Engineer: The target is pyruvate carboxylase subunit B, or possibly one domain of it: MTKENGNEIAVKSTMPGIIIKIMVKVGEKVNEGDVTAILESMKMENDVKSPISGKVTRIFVKEDDTVNLDDILMIIKS

The starting binder is this nanobody: EVQLVESGGGLVQAGGSLRLSCVASGIGASLNSMAWYRQPPGNERDWVATILGTNTYYADSVKGRFTVSRDNAKNTLYLQMNSLEPEDTATYYCWDLLRNIWGQGTLVTVSS

Numbering each chain sequentially, without an antibody scheme, where do they meet?

Analyst: Mostly on target strands, where A10, I9 and I75, along with the loop residues F60 and I72, offer a hydrophobic surface. The nanobody covers it with W95 and L97 from CDR3, T50, L52 and Y57 from CDR2, and S33 from CDR1. Its framework residues E44 and R45 form salt bridges with the target's K77 and E8. Every structure and outcome here comes from a computational prediction, not from a laboratory measurement.

Engineer: The first round makes the substitution L97R in CDR3. How does it fare?

Analyst: It ranks far lower, and the model cannot place it reliably. The leucine rests against the target's A10, I72 and I75. Arginine would probably bury a charge among side chains that cannot compensate for it.

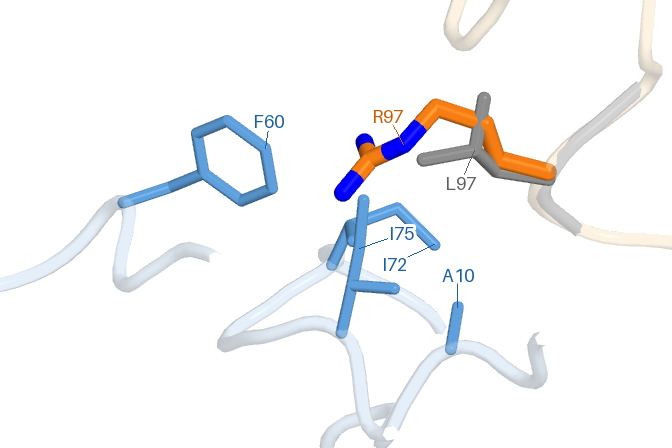
L97R overlaid on the earlier pose near target A10, F60, I72 and I75, with the old side chain gray, the new one orange and target residues blue. Throughout, dashed lines are the polar contacts of just the one model drawn; the discussion ignores those that don't recur across predictions.

Engineer: What about L98E, next door?

Analyst: That is predicted to bind much worse, again without a trustworthy pose. L98 makes a backbone hydrogen bond to the target's K12 and lies against K12 and D70. Glutamate might seem a partner for the lysine, but repulsion from D70 may outweigh that.

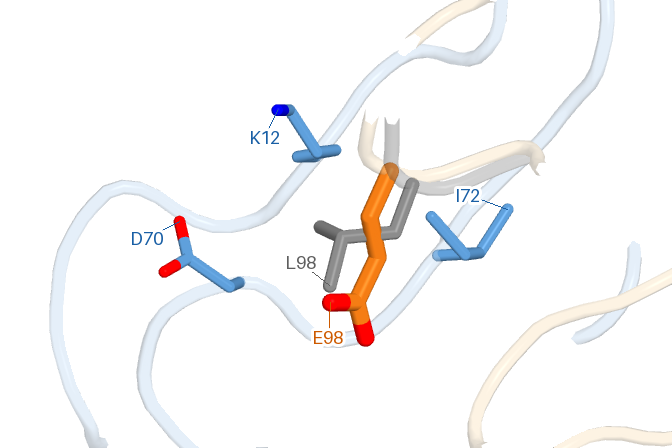
L98E beside target K12, D70 and I72.

Engineer: And L52Y with Y57W in CDR2?

Analyst: The pair comes out far behind in the prediction, with no dependable placement. Both original residues touch the target's F60, and L52 also reaches I72. Larger rings could crowd that surface, though this round cannot say which is responsible.

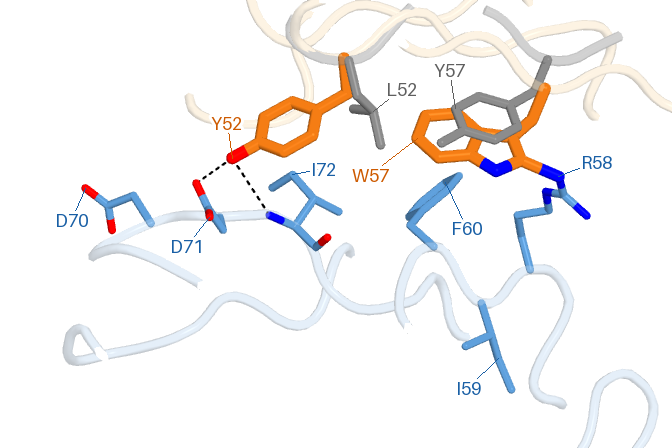
L52Y and Y57W with target R58, F60, I72 and their neighbors.

Engineer: The next round has N100A, in CDR3.

Analyst: It ranks much lower, and its pose is uncertain. N100 only grazes the target's E8 and I9, so the contacts do not explain a drop this large.

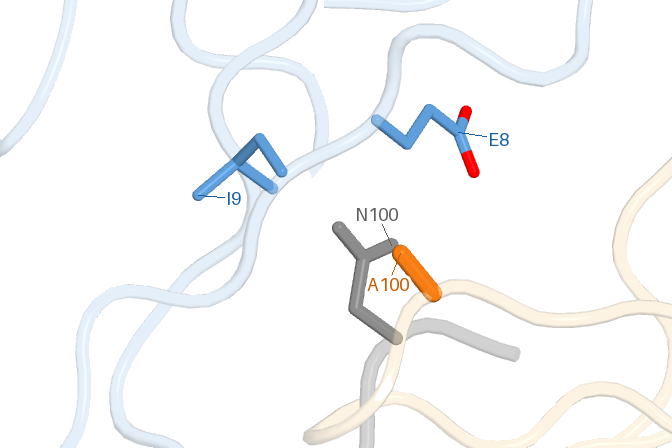
N100A near target E8 and I9.

Engineer: What if the position stays polar, with N100T?

Analyst: Threonine also falls far behind in the prediction and leaves the docking unresolved. Polarity alone seems insufficient. Asparagine may help shape CDR3 through its own hydrogen bonds or backbone preferences, but that is an inference.

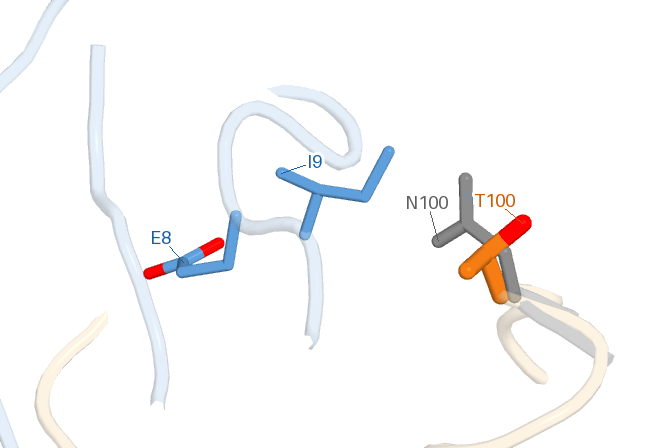
N100T overlaid on the earlier pose, near target E8 and I9.

Engineer: How about S33N in CDR1 together with L98A?

Analyst: They rank about level with the start, which remains the working design. N33 touches the target's I72 as serine does. A98 gives up the leucine's packing on K12 and D70 but keeps the backbone hydrogen bond to K12. That suggests the leucine side chain is dispensable, at least in this combination.

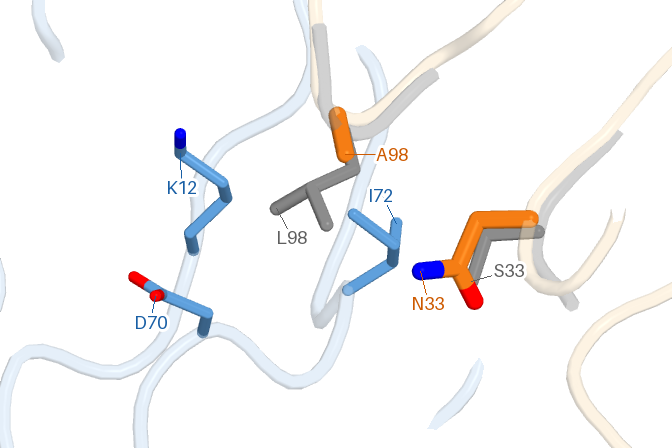
S33N and L98A with target K12, D70 and I72.

Engineer: What does L97F do?

Analyst: Predicted binding is much worse, and no convincing pose emerges. Phenylalanine is hydrophobic like leucine, but larger and more rigid. Taken with the arginine result, this suggests that the space by the target's A10, I72 and I75 selects for size and shape.

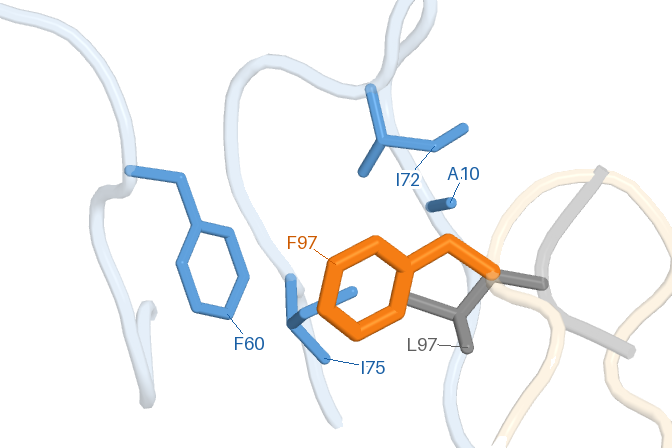
L97F among target A10, F60, I72 and I75.

Engineer: Suppose L97F comes with Y57R.

Analyst: That also ranks far lower, with no settled placement. Y57R removes a ring that lies against the target's F60, but L97F causes a large drop by itself, so we learn little about the arginine.

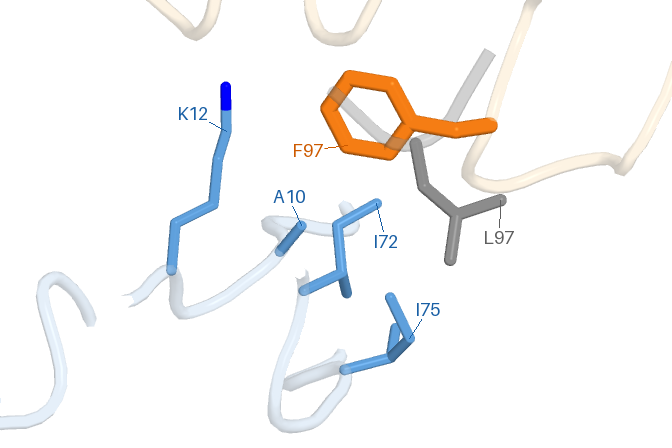
L97F with target A10, K12, I72 and I75.

Engineer: Next come S33R and Y57H.

Analyst: Together they finish far behind in the prediction, and the model is unsure where the nanobody sits. A long, charged arginine may not fit where serine meets the target's I72, and histidine offers F60 a smaller, more polar ring. Either could be the cause.

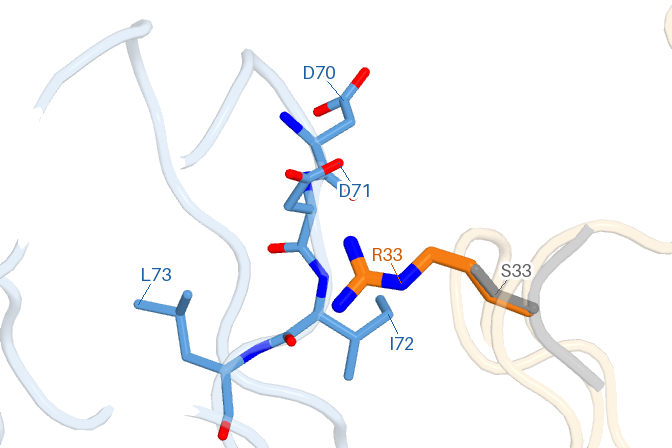
S33R overlaid on the earlier pose, by target D70, D71, I72 and L73.

Engineer: And N100E?

Analyst: It is predicted to bind far worse and has no reliable pose. Glutamate could repel the target's E8, but neutral replacements fare badly too. Losing the asparagine is the likelier common cause.

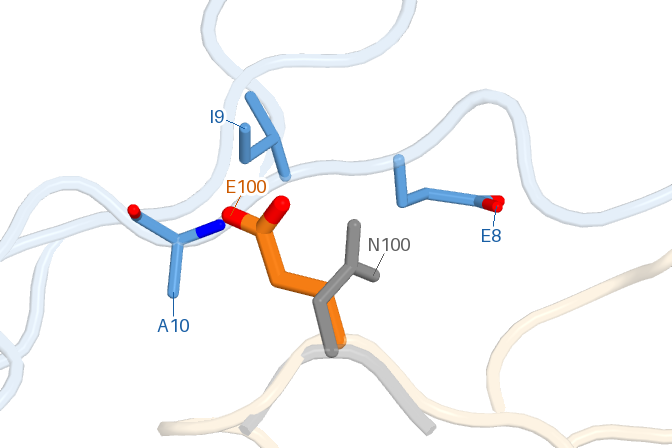
N100E overlaid on the earlier pose, near target E8, I9 and A10.

Engineer: What happens with N32R in CDR1 and G53R in CDR2?

Analyst: This variant ranks higher and becomes the working design. Neither original residue has a consistent contact with the target. Now R32 hydrogen-bonds to the backbone of the target's L69, and R53 forms a salt bridge with its D71. Long, positive side chains plausibly suit this acidic loop beside the hydrophobic surface, although the gain cannot be divided between them.

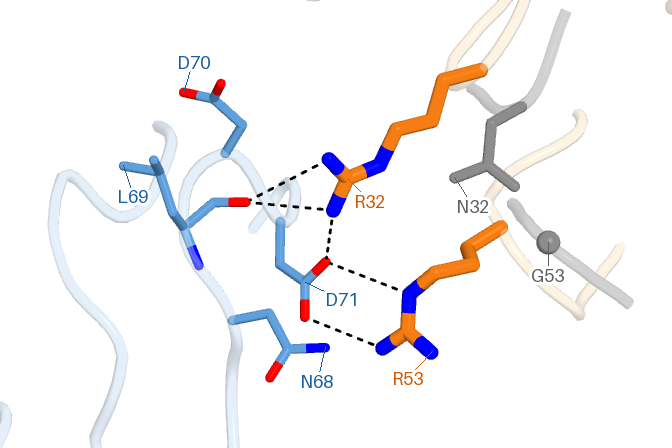
N32R and G53R beside target N68, L69, D70 and D71.

Engineer: From there, what about R32T with L98Q?

Analyst: They rank lower than the working design. T32 loses the arginine's hydrogen bond to the target's L69. Q98 keeps the backbone bond to K12 and trades the leucine's packing on K12, D70 and I72 for a hydrogen bond to the backbone of D70. The lost arginine may cost more than that brings, but the effects are not separated.

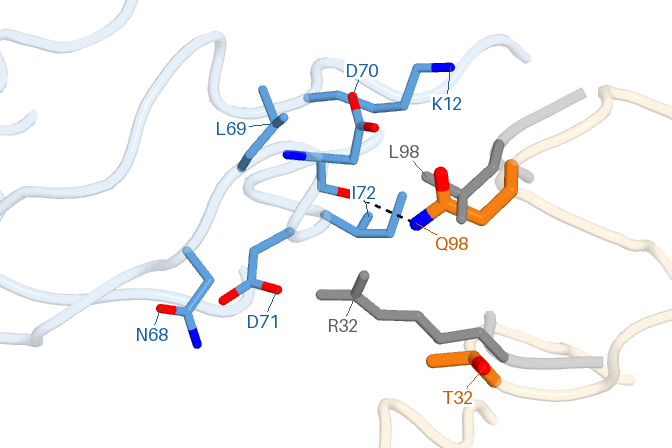
R32T and L98Q with target K12 and the loop from N68 to I72.

Engineer: And L98N alone, with R32 in place?

Analyst: It comes out ahead in the prediction and is carried forward. N98 also keeps the backbone bond to the target's K12 and replaces the leucine's packing with a hydrogen bond to the D70 backbone. Elsewhere, the nanobody's Y37 loses contact with the target's E8. A short, neutral amide seems to suit this polar edge, bonding without glutamate's charge. Glutamine makes the same bonds, which hints that R32T is behind the previous drop, though side-chain length could matter too.

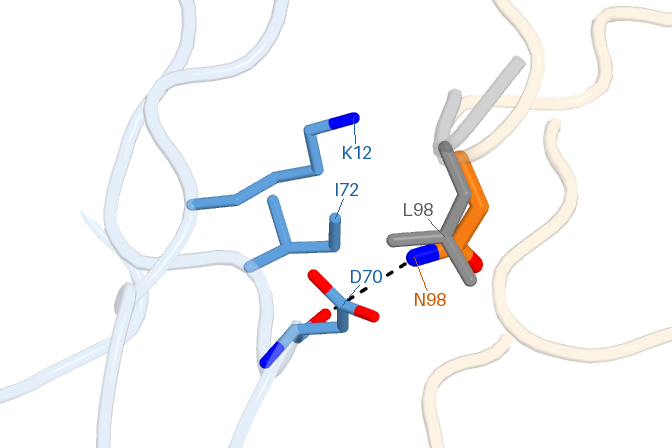
L98N next to target K12, D70 and I72.

Engineer: How does T50F in CDR2 compare?

Analyst: It is predicted to bind better and joins the working design. Threonine touches only the target's F60, whereas phenylalanine spans R58, F60 and I75. The nanobody's Y37 also regains its contact with the target's E8. The ring probably fills space that threonine leaves open, extending the hydrophobic packing.

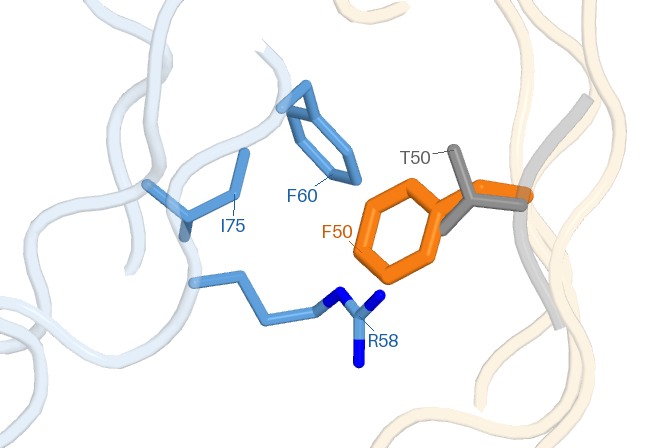
T50F against target R58, F60 and I75.

Engineer: What about N100M and I101Y in CDR3?

Analyst: The pair ranks far lower, with no credible pose. N100 only brushes the target's E8 and I9, and I101 has no regular contact, so the interface offers no explanation. The result matches the other replacements of N100 and leaves the effect of I101Y unknown.

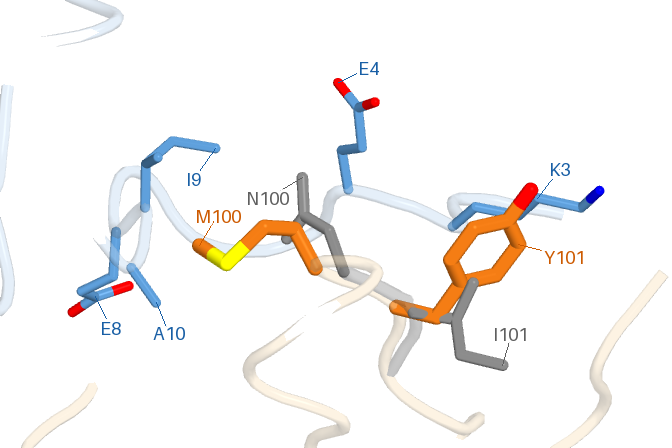
N100M and I101Y overlaid on the earlier pose, near target K3, E4, E8, I9 and A10.

Engineer: Now take L52F by itself.

Analyst: The prediction puts it far behind and cannot settle on a placement. L52 nestles against the target's F60 and I72, where a ring may simply be too bulky. That would also fit the earlier round containing L52Y. Phenylalanine apparently has room at binder position 50 but not at 52.

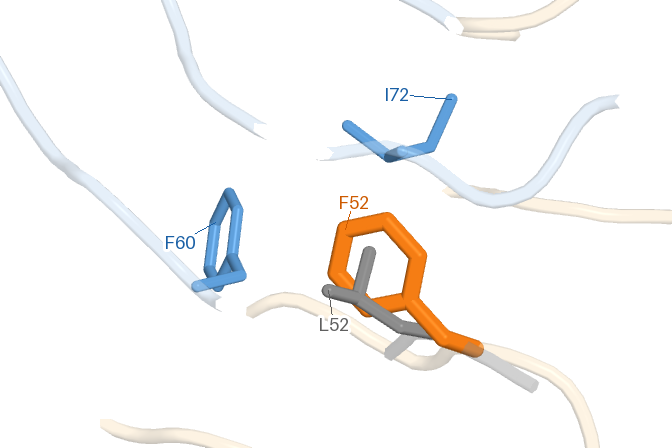
L52F beside target F60 and I72.

Engineer: And S33F?

Analyst: It ranks lower, despite touching more of the target. F33 reaches D70 and D71 as well as serine's partner I72, and the binder's N98 gains a hydrogen bond to K12. However, N98 loses its bond to the D70 backbone, R53 comes away from the target's N68, and R32 loses the salt bridge it has with D70 in the working design. The ring seems to disturb its neighbors' hold on that loop.

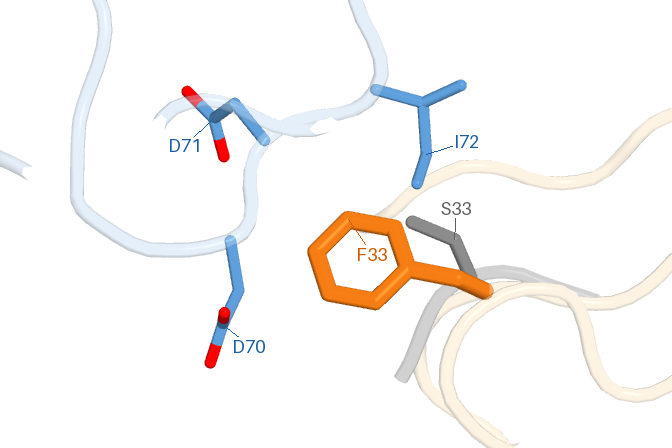
S33F against target D70, D71 and I72.

Engineer: What does Y57F change?

Analyst: The ranking is essentially unchanged, so the working design keeps tyrosine. Phenylalanine lies against the target's F60 in the same way, and the binder's R53 picks up some packing on D71. The tyrosine hydroxyl appears to contribute little.

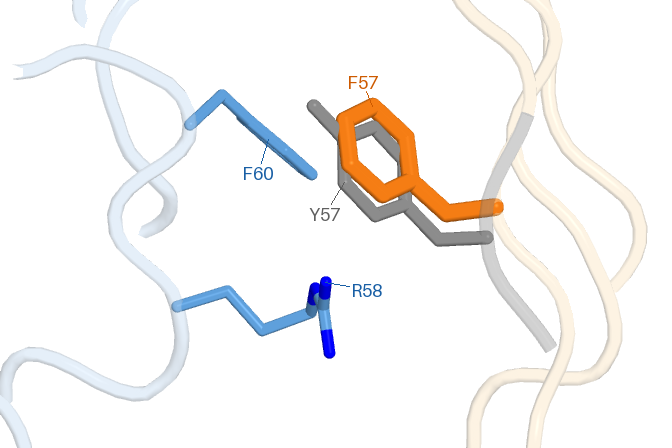
Y57F near target R58 and F60.

Engineer: Which design is best overall?

Analyst: The one carrying N32R, T50F, G53R and L98N. It ranks far higher than the start, and the model is confident in its interface. Its sequence is: EVQLVESGGGLVQAGGSLRLSCVASGIGASLRSMAWYRQPPGNERDWVAFILRTNTYYADSVKGRFTVSRDNAKNTLYLQMNSLEPEDTATYYCWDLNRNIWGQGTLVTVSS

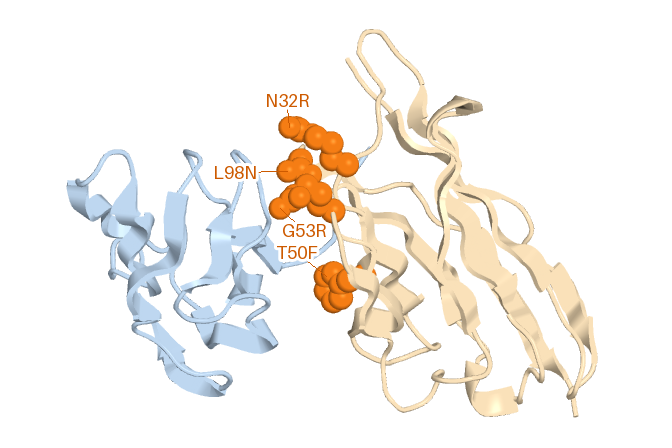
The whole final complex, with the target pale blue, the binder pale orange and the side chains that differ from the start as orange spheres.

Engineer: So what does this target want from a binder?

Analyst: The predictions favor a closely fitted hydrophobic center. That means leucines at binder positions 52 and 97 against the target's F60, I72 and A10, and phenylalanine at 50 across R58, F60 and I75. Tyrosine or phenylalanine serves at 57. The binder's W95, W47 and Y37 and the salt bridges from E44 and R45 also carry the modelled interface, though no round varies them.

At the target's acidic loop, the predictions favor positive and neutral polar partners: arginines at binder positions 32 and 53, which pair with D70 and D71 in the final model, and asparagine at 98, bonding to K12 and the D70 backbone. They also favor a small residue at 33 and keeping N100, however little it touches.

They disfavor rings at binder positions 33, 52 and 97, arginine at 97 and glutamate at 98. Extra bulk appears to help only where there is space to fill or a polar partner within reach.